Designing a minibinder for a Mesorhizobium DUF982 protein

The target is a DUF982 domain-containing protein from Mesorhizobium, possibly just one domain of it. Its site is an alanine-rich helical surface, bordered by charged residues and loops. All structures and binding effects here are computed, not measured, and may be mistaken.

Target sequence: MGTFLPLFVKLVDRKSMTVSSICEAEDALQGQWPNKGAAAYRDACRLIAEAKDGSCSPAVAFAAFKAAAIDQHLLQPEPGARHVEQRAINHRDDEPPSPSIK

Starting binder, 72 residues: NNSSSRAKRELRREFEEFGKEFPEFADYMEKLIKRLPGENPETLLMLLRVAREELRENPEFYEEFKKWVESQ

The two are predicted to dock like this:
Amino acid sequence: MGTFLPLFVKLVDRKSMTVSSICEAEDALQGQWPNKGAAAYRDACRLIAEAKDGSCSPAVAFAAFKAAAIDQHLLQPEPGARHVEQRAINHRDDEPPSPSIK
Amino acid sequence: NNSSSRAKRELRREFEEFGKEFPEFADYMEKLIKRLPGENPETLLMLLRVAREELRENPEFYEEFKKWVESQ
Repeated sequence: MGTFLPLFVKLVDRKSMTVSSICEAEDALQGQWPNKGAAAYRDACRLIAEAKDGSCSPAVAFAAFKAAAIDQHLLQPEPGARHVEQRAINHRDDEPPSPSIK
Repeated sequence: NNSSSRAKRELRREFEEFGKEFPEFADYMEKLIKRLPGENPETLLMLLRVAREELRENPEFYEEFKKWVESQ
């Protein structure tokens, strides 16, 4: 399906994911979130499922996923814009566990 | 001390600004928000702000949303 601007998500177990589609958002929602009882998380789960079912705009569902990740502080900086100057001049696979900038 | 009431006021204001900026999407967003109201106005405010920013900054987001709304 359509591809959205990538989100860089770090889950509680430090698993890092790049999310740019409904399917990737669904996979991320199944991971380790700090609070699966939060309203934003539950709304994202519902709207992502509805988008897969064709009853909700994929764009809106993706926005709901992004809002849930923001609510729980899971978003990381975009690695392409900032990562190039990181001490990772050694070309790590753009896995930014921190928002450090070089 | 009325954080829920403040969030509801900010939600109404944010929705009004959304409708001015993206009138073509206002009806759909209103219907969506009405399906979710009452759980957490702060969550709805955040969703609306995120969608507004994505519509401004991401042409693929805008075009996907537009095509979906027009296919209603």

Each candidate edits the incumbent, the best binder so far, and is compared with it.

1. Does the F61I variant represent an improvement in binding to the target? Prediction: no, a regression. In binder helix 4, F61 spans target F4, A59 and A63. Isoleucine no longer reaches A63, and binder E64 also loses F4. The broad ring seems to cover this patch better.

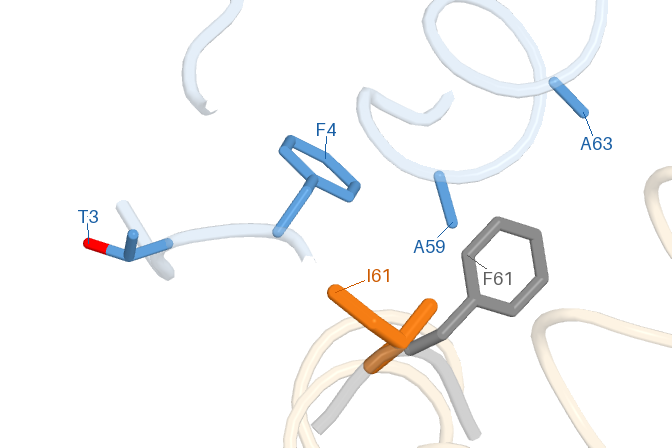
F61I near target F4, A59 and A63, with the old side chain gray, the new one orange and target residues blue. In every panel, a dashed line is a polar contact in that particular model; only those that persist from model to model count as bonds in the text.

2. Does V50I disrupt the binder's association with the target? Prediction: yes, association is weakened. Either side chain at this helix 3 position meets target A63, K66 and A67, but binder T43 now loses target A39. Perhaps the extra methyl group nudges a closely fitted helix away.

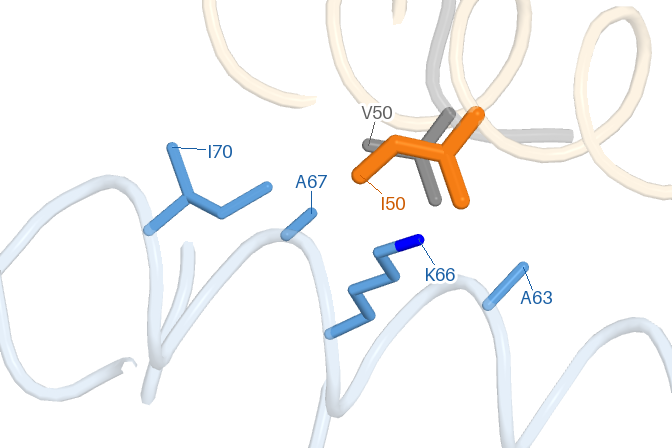
V50I with target A63, K66, A67 and I70.

3. Can Y28R/W68F be regarded as beneficial for engagement of the target? Prediction: no, it is inconsequential. In binder helix 2, arginine gives up tyrosine's hydrogen bond to the target S57 backbone. In helix 4, tryptophan lies along target S55 through P58, whereas phenylalanine meets S57 and V60. The pose shifts, and new contacts, including a hydrogen bond from binder T43 to target D43, may offset the losses.

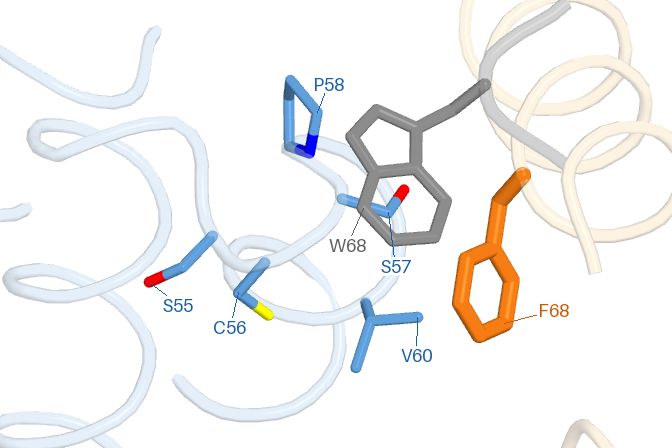
W68F with target S55 through P58 and V60.

4. What does R35S do to affinity for the target? Prediction: leaves it about unchanged. Binder helix 2 loses its salt bridge to target E50, and serine finds no lasting partner. That bridge apparently contributes little, as is common when water competes for the charges.

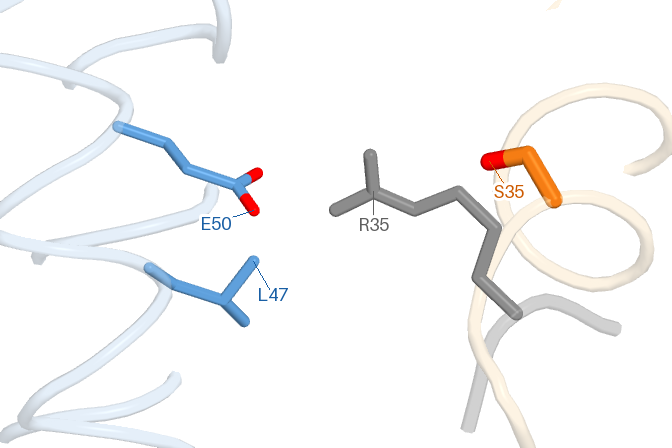
R35S with target L47 and E50.

5. Is L47Y likely to strengthen binding? Prediction: no, it probably weakens it greatly. Binder L47, in helix 3, rests against target A63 and A64. With tyrosine, no reliable bound arrangement emerges, so new contacts cannot be read. A long, hydroxyl-tipped ring plausibly cannot fit this nonpolar spot.

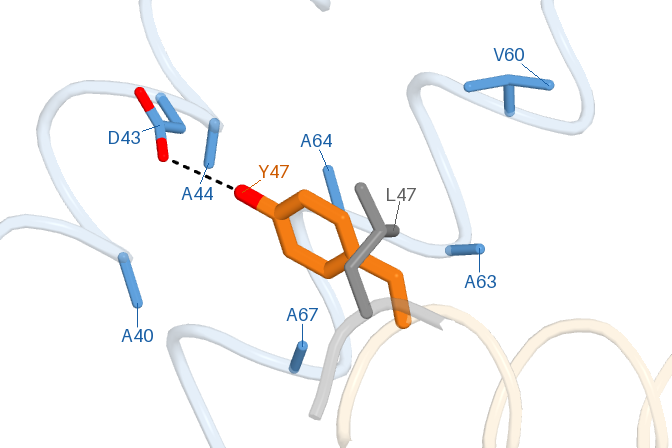
L47Y with target D43, V60, A63, A64 and A67.

6. Does the E39S variant represent an improvement in binding? Prediction: yes, an improvement. The binder's loop glutamate sits near target D43, negative beside negative. Serine removes that charge and hydrogen-bonds to D43, apparently turning repulsion into attraction. E39S enters the incumbent.

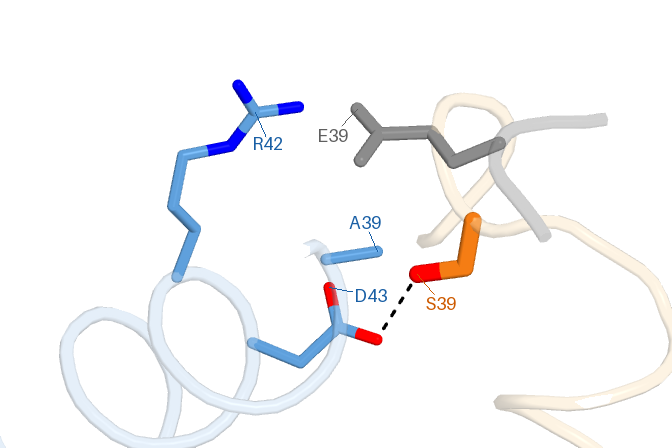
E39S with target A39, R42 and D43.

7. Does E64N disrupt association with the target? Prediction: no, association is promoted. In the incumbent's helix 4, E64 touches target F4, P58 and A59. Asparagine keeps F4 and hydrogen-bonds to the A59 backbone. A short, neutral amide likely suits this largely nonpolar patch better than a carboxylate. E64N is carried forward.

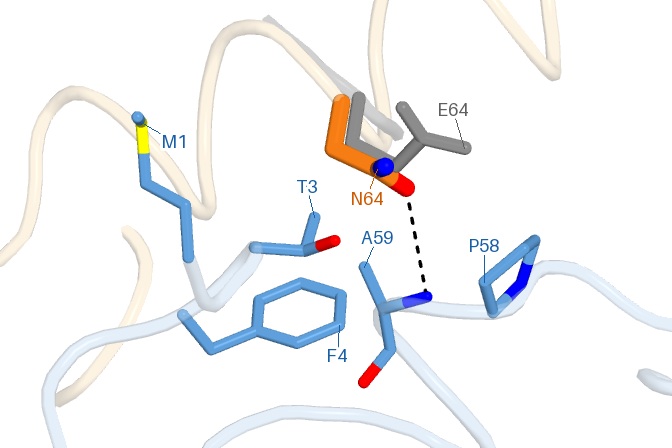
E64N with target F4, P58 and A59.

8. Can L32W/W68S be regarded as beneficial for engagement? Prediction: no, it is severely detrimental. In binder helix 2, tryptophan retains leucine's contacts with target L47 and V60 and extends to S55 and C56. Serine at binder position 68 hydrogen-bonds to target S57 but abandons C56 and P58. Binder M29 also loses target V60, and binder F65 loses S57. Crowding, lost ring coverage or both could be responsible.

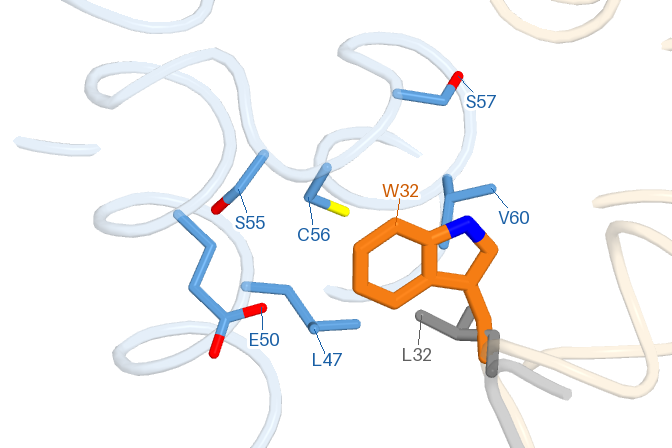
L32W with target L47, S55, C56 and V60.

9. What does Y28H/N58D do to affinity? Prediction: leaves it much the same. Histidine gives up binder Y28's contacts with target S57 and V60, hydrogen bond included. Binder loop residue N58 only grazes target F4 and L5, while aspartate settles against L5 and hydrogen-bonds to its backbone. These changes may cancel, or both may matter little.

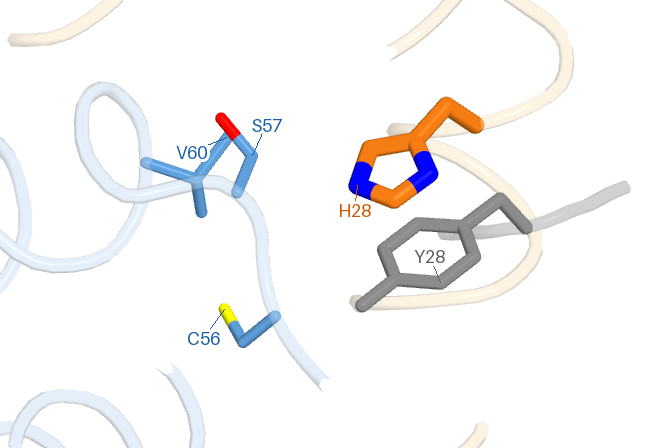
Y28H with target C56, S57 and V60.

10. Is T43A/W68H likely to strengthen binding? Prediction: yes, likely. Alanine in binder helix 3 keeps threonine's contacts with target A39 and A40. Histidine stays against target C56 and S57, releases P58 and hydrogen-bonds to the S57 backbone. Binder M46 also reaches target I70, and binder R35 gains a backbone hydrogen bond with target R46. The helices may be seating more closely, though neither edit can be credited alone. Both enter the incumbent.

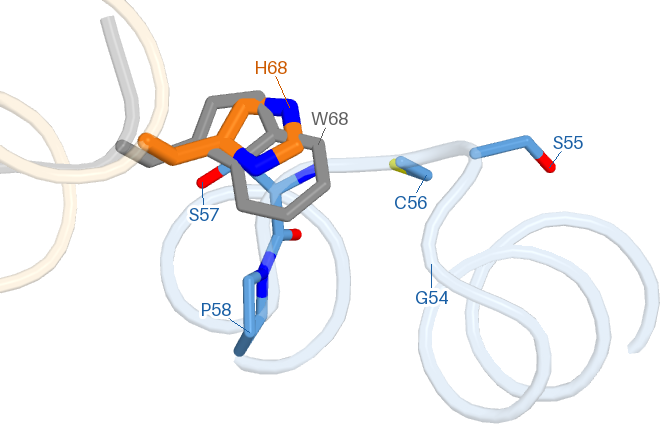
W68H with target G54 through P58.

11. Does N58D alone represent an improvement in binding? Prediction: no; binding is neither better nor worse. The binder's aspartate again hydrogen-bonds to the target L5 backbone. Removing water from a charged group may cost as much as the bond returns. The incumbent keeps asparagine.

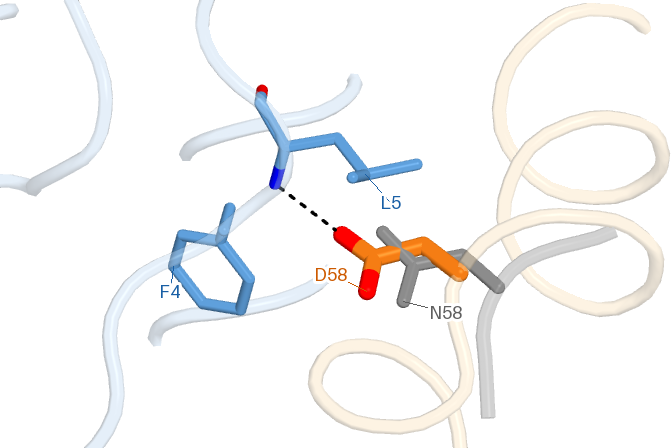
N58D with target F4 and L5.

12. Does E54G/F65K disrupt association? Prediction: yes, association is badly disrupted. Glycine removes binder helix 3's salt bridge to target K66 and may loosen that helix. In helix 4, lysine replaces none of phenylalanine's contacts with target S57, A59 and V60. Binder F61 loses target A63, and binder N64 loses F4 and its hydrogen bond. Lost nonpolar packing is a plausible cause, but the edits are not separated.

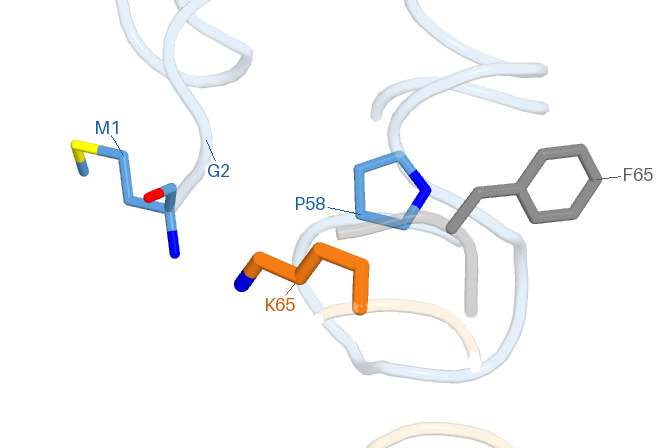
F65K with target M1, G2 and P58, the old binder laid onto the new pose.

13. Can A43E be regarded as beneficial for engagement? Prediction: no, it is strongly detrimental. The binder's glutamate still touches target A39 and A40 but brings negative charge beside target D43. Binder L32 loses target L47, and binder R35 loses its bonds to target R46 and E50. Repulsion, perhaps with added bulk, appears to unsettle the neighboring interface.

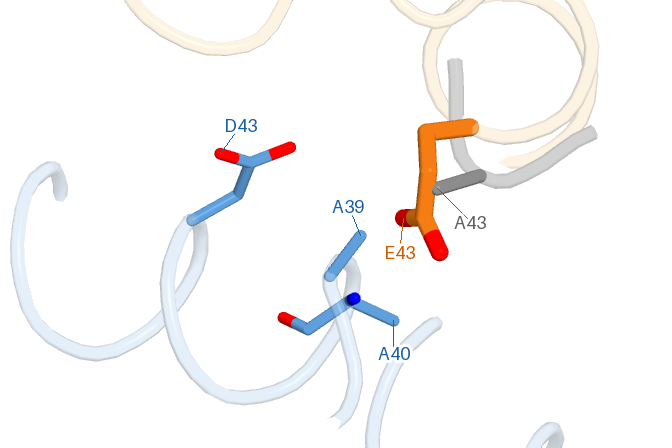
A43E with target A39, A40 and D43.

14. What does L45I do to affinity? Prediction: leaves it essentially unchanged. Neither side chain engages the target from this position in binder helix 3. The backbone hydrogen bond between binder R35 and target R46 disappears at no evident cost. The incumbent stays.

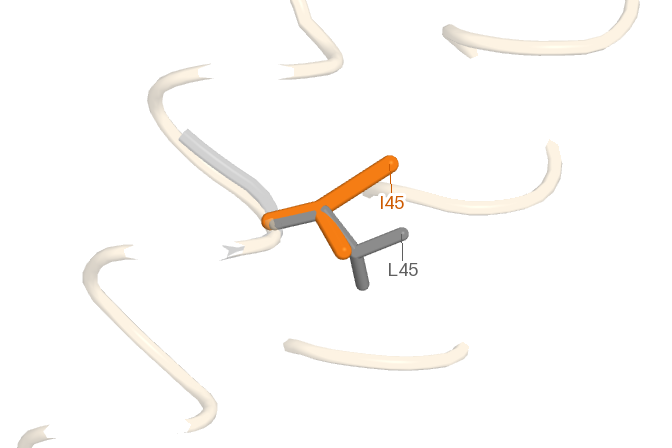
L45I, with no target residue close enough to draw.

15. Is S3E likely to strengthen binding? Prediction: no, probably neutral. This position in binder helix 1 lies away from the target, so the added charge presumably has nothing there to attract or repel.

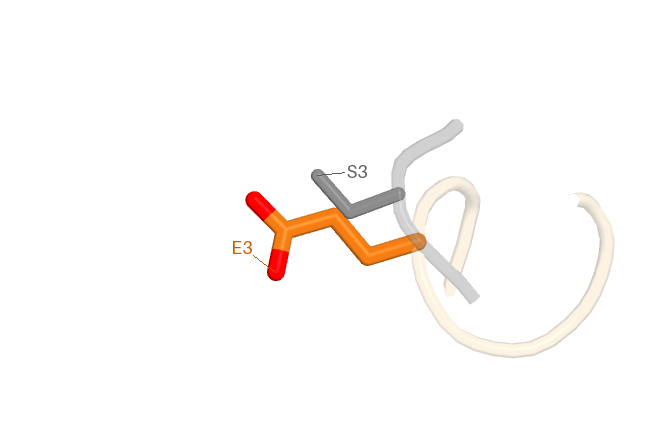
S3E, with no target residue nearby.

16. Does the V50T/N58D variant represent an improvement in binding? Prediction: no; it is about level with the incumbent. The binder's threonine keeps target A63 and K66 but loses A67, while aspartate again bonds to the target L5 backbone. Since N58D alone is neutral, threonine seems tolerated, perhaps because it matches valine's size where isoleucine exceeds it.

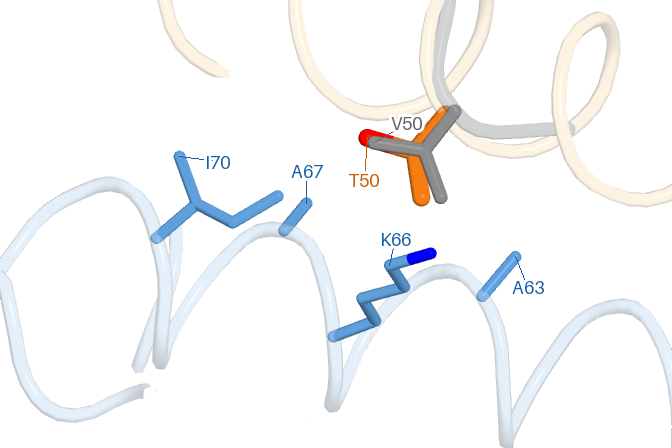
V50T with target A63, K66, A67 and I70.

The best design overall is candidate 10, carrying E39S/T43A/E64N/W68H. It is predicted to bind far better than the starting binder, with a confidently modelled interface.

Final binder: NNSSSRAKRELRREFEEFGKEFPEFADYMEKLIKRLPGSNPEALLMLLRVAREELRENPEFYENFKKHVESQ

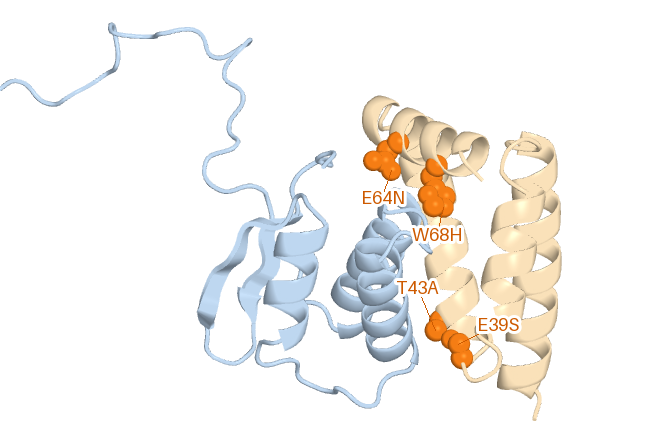
The whole final complex, target pale blue and binder pale orange, with side chains that differ from the start as orange spheres.

What does this target want from a binder? The predictions favor a closely fitted nonpolar center: binder L47 and a valine-sized residue at 50 against the target alanines from A63 to A67, with M46 alongside. They favor phenylalanine at binder 61, over target F4, A59 and A63, and, on the evidence of paired edits only, keeping binder L32 and F65 against target V60.

Around that center, they favor small, uncharged residues at binder 39 and 43, near target D43, and a neutral amide at binder 64 that bonds to the target A59 backbone. At binder 68, a ring against the target S57 loop appears suitable, with histidine in the best design. Binder positions 3, 28, 35, 45 and 58 tolerate the changes tried, so an added hydrogen bond or a lost salt bridge need not alter predicted binding. What the predictions disfavor is acid near target D43, extra bulk at binder 47 or 50, and reduced aromatic coverage at binder 61.